# Nanobody design against the protease Prp

The target is the ribosomal processing cysteine protease Prp from an Acholeplasmataceae bacterium.

Target sequence: MITYKQSFNQKNLESITISGHALFAPYGEDIVCAAVSTAVIMTINAIEKLNEKENIKVDLKEGYVKITVSKLTEVVRGLLENLIYSLDDIKSQFPKYLKEE

Starting nanobody, numbered sequentially along the chain: QVQLVESGGGLVQAGGSLRLSCAASGFDVLMAIMAWYRQAPGKEREWVAAIEAIFGATRYADSVKGRFTISRDNAKNTVYLQMNSLKPEDTAVYYCNVRLPKAGGSFENYWGQGTQVTVSA

All structures and effects described here come from a computer model and, though plausible, have not been checked by experiment.

## 1. D28L + L30V

Computed binding goes down sharply with D28L + L30V. In the parent sequence, Leu30 of the binder's CDR1 lies against the target's Leu60, Lys61 and Glu62, while Asp28 only grazes Leu60. The mutant has no reliable docked structure. Valine may be too short for that patch, although the lost charge at 28 could also matter.

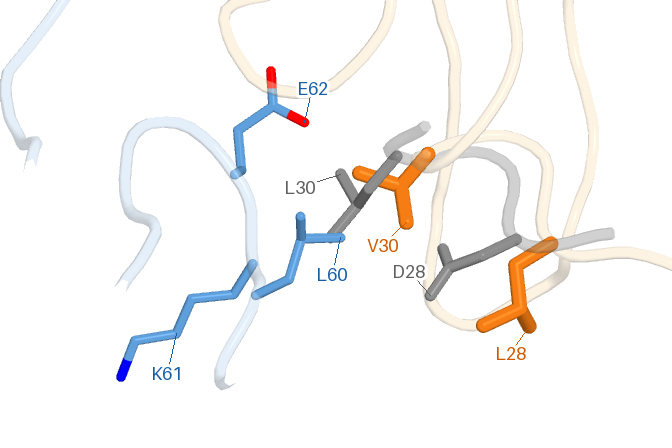
L30V and D28L near the target's Leu60, Lys61 and Glu62, with old side chains in gray, new ones in orange and target residues in blue. Dashes in these pictures mark polar contacts in a single prediction; the description keeps to bonds found in a majority of the models.

## 2. E52P + I54P

E52P + I54P scores far below the parent sequence and cannot be placed with confidence. In CDR2, Glu52 merely brushes the target's Ala34, but Ile54 contacts the target's Val40, Leu60 and Gly63 and forms a backbone-to-backbone hydrogen bond with Gly63. Proline lacks an amide hydrogen and restricts the backbone, so two of them probably distort this loop.

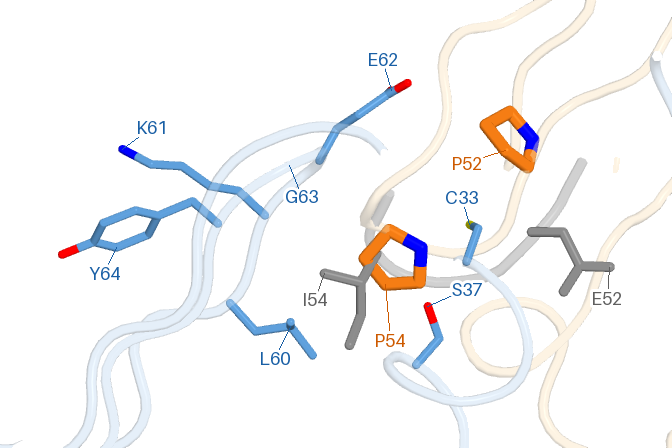
I54P and E52P with the target's Cys33, Ser37 and Leu60 to Tyr64.

## 3. L30F + G56T

L30F + G56T comes out far behind in the prediction, with no trustworthy pose. An aromatic ring may fit poorly where the binder's Leu30 meets the target's Leu60 to Glu62. Gly56 in CDR2 has little contact, just skimming the target's Glu62, but it may allow a turn that threonine resists.

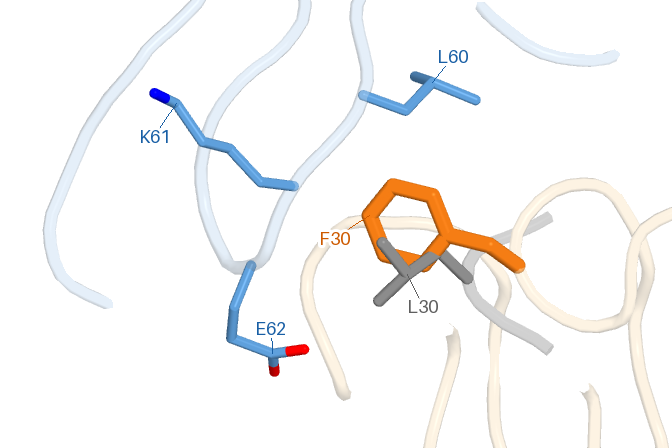
L30F beside the target's Leu60, Lys61 and Glu62.

## 4. L30I + E52K

The L30I + E52K mutant is expected to be a much weaker binder, and its docking is uncertain. Isoleucine matches leucine in size but branches nearer the backbone, which could spoil the fit against the target's Leu60 to Glu62. The charge reversal at binder position 52, near the target's Ala34, is another possible cause.

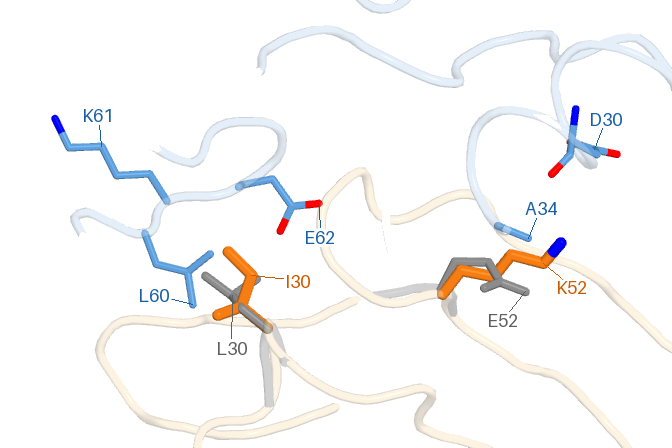
L30I and E52K laid onto the parent's pose, with the target's Asp30, Ala34 and Leu60 to Glu62.

## 5. L30A + E52L

With L30A + E52L, computed binding again falls steeply and no dependable pose emerges. Alanine removes most of the side chain that covers the target's Leu60 to Glu62, while leucine puts a hydrophobic group in place of the binder's charged Glu52. Lost packing is a plausible explanation, but the effects cannot be separated.

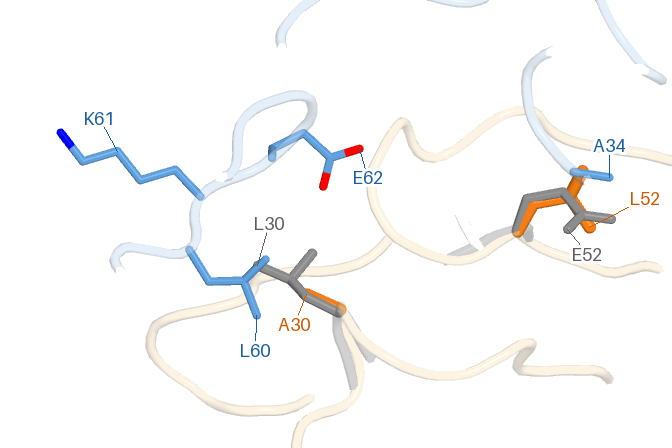
L30A and E52L laid onto the parent's pose, with the target's Ala34 and Leu60 to Glu62.

## 6. L30W + P101R

L30W + P101R scores far below the parent sequence, without a settled position on the target. Tryptophan is much bulkier than the binder's Leu30. In CDR3, a long cationic arginine replaces Pro101, which lightly touches the target's Asn45. Since smaller and larger residues at 30 both appear in poor mutants, shape may matter more there than hydrophobicity alone.

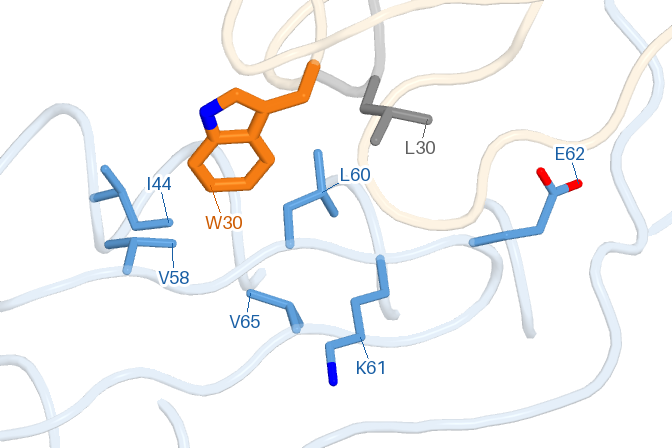
L30W among the target's Ile44, Val58, Leu60 to Glu62 and Val65.

## 7. M31V + A103D

M31V + A103D comes out behind in the prediction, a clear but more moderate loss, and its pose is unreliable. The binder's Met31 in CDR1 reaches a hydrophobic patch formed by the target's Ile41, Ile44 and Leu60, which valine may be too short to cover. Asp103 adds a charge in CDR3 where alanine grazes the target's Lys49, but there is no evidence of a salt bridge.

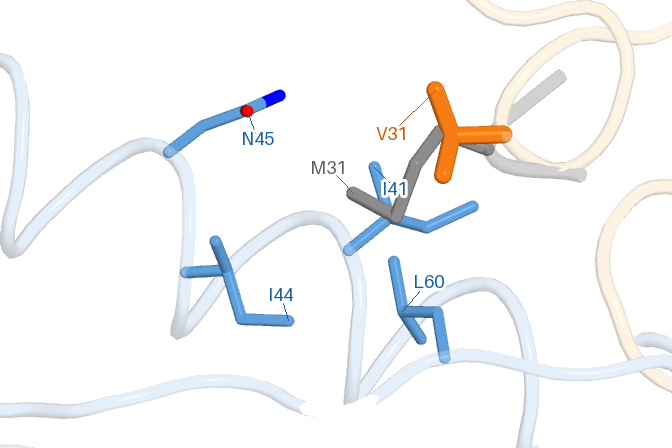
M31V facing the target's Ile41, Ile44, Asn45 and Leu60.

## 8. V29I + G104T

Computed binding goes up with V29I + G104T, and this mutant becomes the parent sequence. Neither position 29 in CDR1 nor 104 in CDR3 contacts the target consistently, before or after. The gains lie elsewhere: the binder's Ile54 meets the target's Ile41, its Ala57 meets Cys33, and its framework Asn74 hydrogen-bonds to Glu62. The changes may act indirectly by adjusting the loops, though the contacts do not show how.

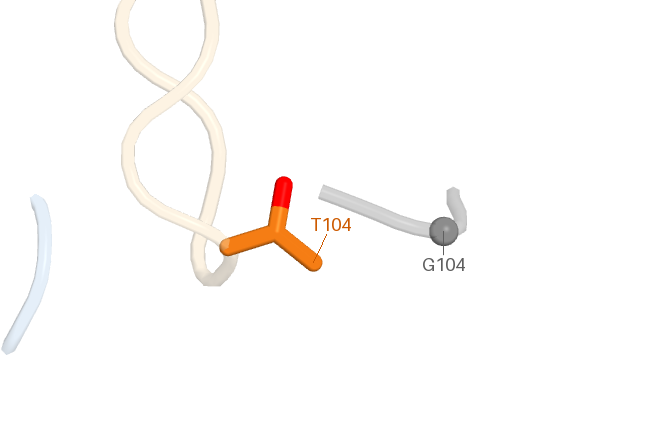
G104T with the old binder laid onto the new pose, and no target residue near enough to draw.

## 9. A32M + T104Y

A32M + T104Y is expected to be a weaker binder than the new parent sequence. Ala32 in CDR1 brushes the target's Ile41, whereas neither Met32 nor Tyr104 makes a lasting contact. The binder's Ala57, Asn74 and Pro101 also lose their respective contacts with the target's Cys33, Glu62 and Ile41. The added bulk may shift the loops while supplying no new interface.

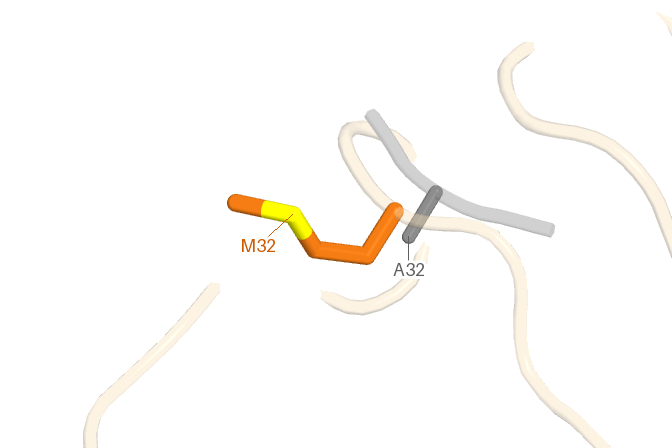
A32M, with no target residue near enough to draw.

## 10. F55Y + G56L

For F55Y + G56L, computed binding drops a long way and the docking becomes uncertain. Phe55 in CDR2 sits in a largely nonpolar pocket lined by the target's Ile2, Ile18, Ser19, Gly20, Cys33, Val36 and Gly63. Tyrosine's hydroxyl would need both room and a hydrogen-bond partner there. Leucine may also crowd the spot where the binder's Gly56 skims the target's Ala22, Leu23 and Glu62.

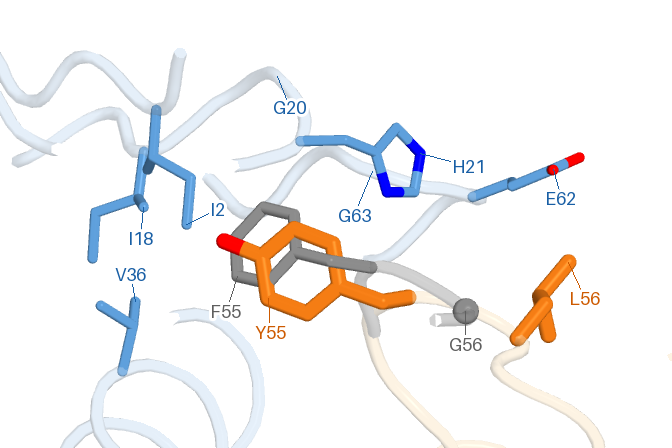
F55Y and G56L with the target's Ile2, Ile18, Gly20, His21, Val36, Glu62 and Gly63.

## 11. L30G + T58S

L30G + T58S lands far behind in the prediction and yields no credible pose. Thr58 in CDR2 has no persistent target contact, and serine is a mild replacement. Suspicion therefore falls on the binder's Gly30, which loosens the backbone and leaves no side chain to meet the target's Leu60 to Glu62.

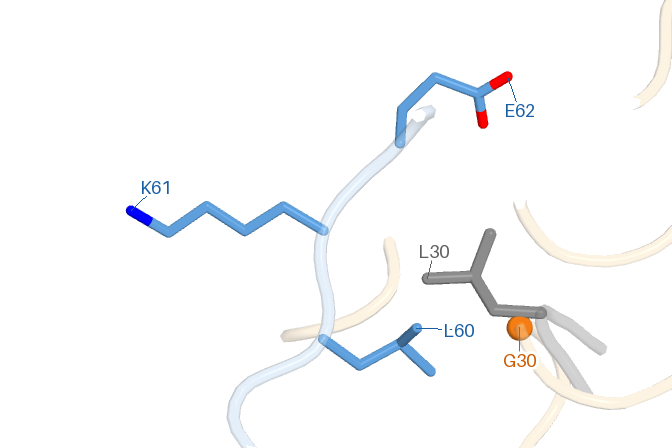
L30G opposite the target's Leu60, Lys61 and Glu62.

## 12. I54N + K102L

A much weaker binder is expected from I54N + K102L, which the model cannot dock reliably. The binder's Ile54 now rests against the target's Val40, Ile41, Leu60 and Gly63, surroundings that probably suit a polar asparagine poorly. Lys102 in CDR3 has only glancing contact with the target's Met42 and Asn45, though losing its charge may contribute.

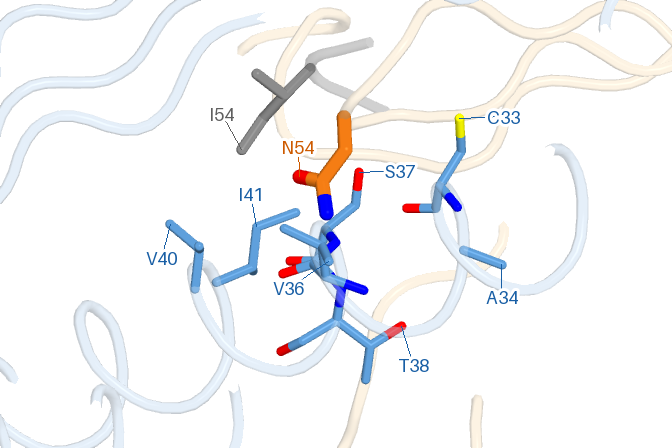
I54N laid onto the parent's pose, with target residues including Val36, Ser37, Val40 and Ile41.

## 13. L30Y + G56W

L30Y + G56W scores far below the parent sequence, again with no secure pose. The binder's Tyr30 puts a ring where leucine meets the target's Leu60 to Glu62, and its Trp56 adds great bulk near the target's Ala22 and Leu23. Every replacement of Gly56 tried so far appears in a poor mutant, suggesting limited room or a need for glycine's flexibility.

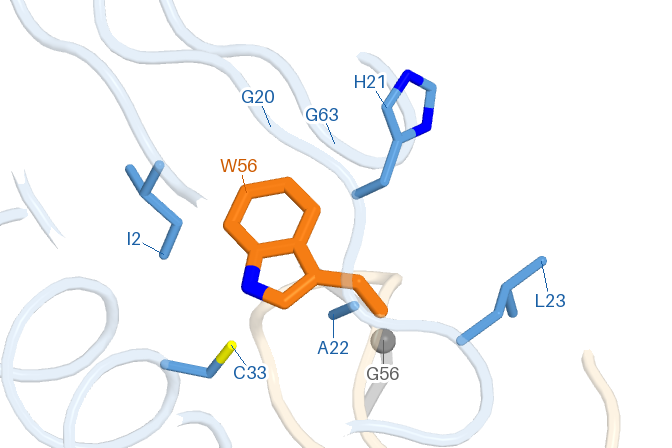
G56W laid onto the parent's pose, with target residues including Gly20 to Leu23, Cys33 and Gly63.

## 14. E52D + G105I

E52D + G105I leaves computed binding about level, and the parent sequence is kept. The binder's Asp52 preserves both the negative charge of Glu52 and its contact with the target's Ala34. In CDR3, Ile105 only grazes the target's Met42, as glycine does. Essentially unchanged contacts fit the unchanged result.

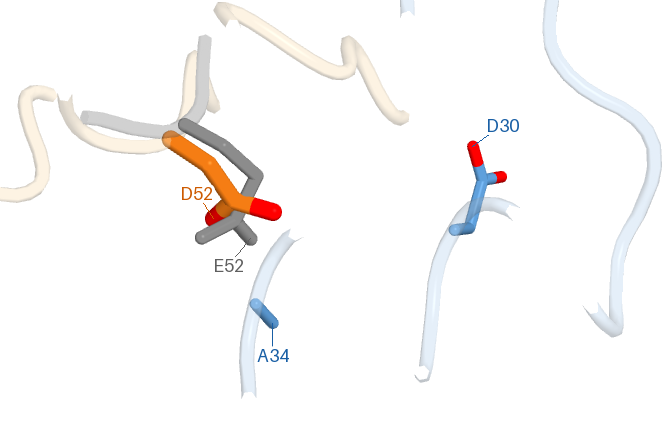
E52D near the target's Asp30 and Ala34.

## 15. M31L + P101I

M31L + P101I comes out ahead in the prediction and becomes the parent sequence. The binder's Ile101 keeps proline's contact with the target's Ile41 and its backbone hydrogen bond to Asn45, and also reaches Thr38. The binder's Leu31 holds the target's Ile41 and Leu60 but gives up Ile44, while its Ile54 loses Leu60. Better hydrophobic coverage of the target's helix may outweigh these losses, but neither change is tested alone.

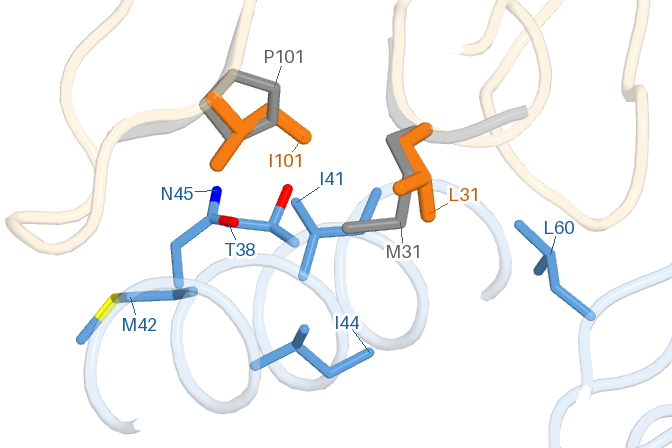
P101I and M31L against the target's Thr38, Ile41, Met42, Ile44, Asn45 and Leu60.

## 16. A57I + F107Y

Computed binding goes up with A57I + F107Y, and both changes are carried forward. In this parent sequence, Ala57 of CDR2 contacts the target's Asp30; the larger isoleucine spans Ala22, Asp30 and Cys33. Tyr107 in CDR3 just reaches the target's Thr38, where phenylalanine has no regular contact. The binder's Ile54 and Arg59 also gain packing against the target's Val65 and Asp30, respectively. Filling space beside the Phe55 pocket is a reasonable, unproven explanation.

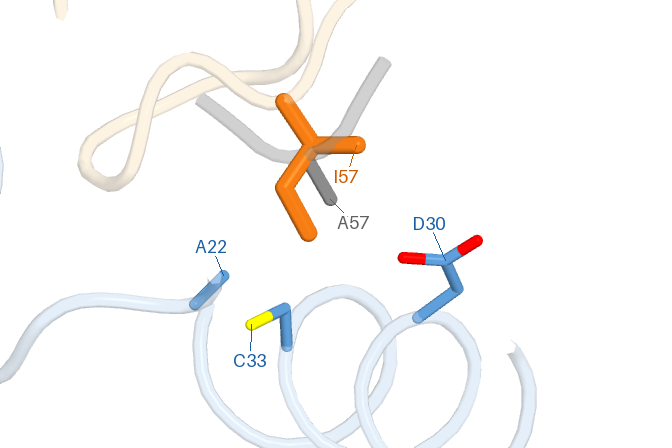
A57I with the target's Ala22, Asp30 and Cys33.

## 17. F55Y + I101A

F55Y + I101A scores far below the parent sequence and has no convincing pose. Alanine removes most of the binder side chain that covers the target's Thr38 and Ile41. Tyrosine again brings a hydroxyl to the pocket around the target's Ile2, Gly20 and Val36. Two large losses with different partners make F55Y a likely culprit, without isolating it.

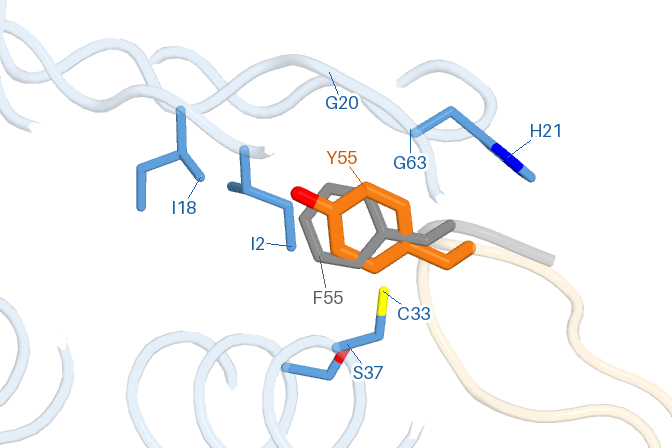
F55Y with the target's Ile2, Ile18, Gly20, His21, Cys33, Ser37 and Gly63.

## The resulting design

The best design overall is mutant 16, carrying V29I + M31L + A57I + P101I + G104T + F107Y. It is expected to be a much stronger binder than the starting nanobody, although its modelled interface is only moderately certain.

Final sequence: QVQLVESGGGLVQAGGSLRLSCAASGFDILLAIMAWYRQAPGKEREWVAAIEAIFGITRYADSVKGRFTISRDNAKNTVYLQMNSLKPEDTAVYYCNVRLIKATGSYENYWGQGTQVTVSA

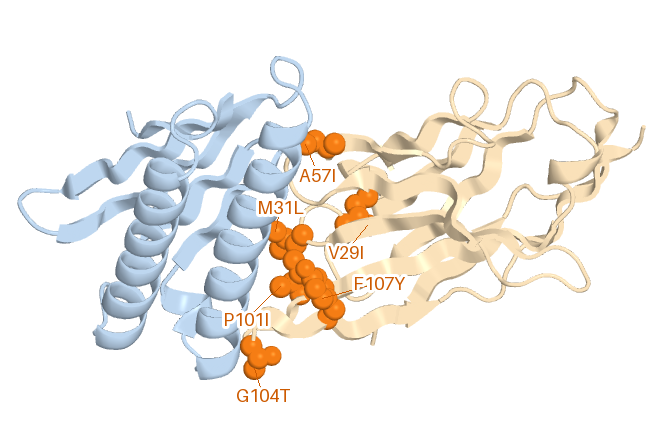
The whole final complex, with the target in pale blue, the binder in pale orange and side chains that differ from the start as orange spheres.

## What this target wants from a binder

The predictions favor a hydrophobic CDR2 anchor: Phe55 in the pocket around the target's Ile2, Gly20 and Val36, Ile54 against Val40, Ile41 and Val65, and Ile57 over Ala22 and Cys33. On either side, they favor aliphatic binder residues, with Leu30 along the target's Leu60 to Glu62, Leu31 on Ile41 and Leu60, and Ile101 on Thr38 and Ile41.

Polar contacts complete the modelled interface. The backbones of the binder's Ala53, Ile54 and Ile101 hydrogen-bond to the target's Ser37, Gly63 and Asn45, respectively. The binder's Arg59 forms a salt bridge with the target's Asp30, while its Arg72 and Asn74 engage Glu62.

Within the binder, the predictions favor keeping Gly56, an acidic residue at 52, and Ile29 with Thr104. They argue against replacing Leu30, proline or asparagine at 54, tyrosine at 55, valine at 31, alanine or arginine at 101, and added bulk at 32 together with 104. Because every mutant carries two changes, each of these preferences remains an inference.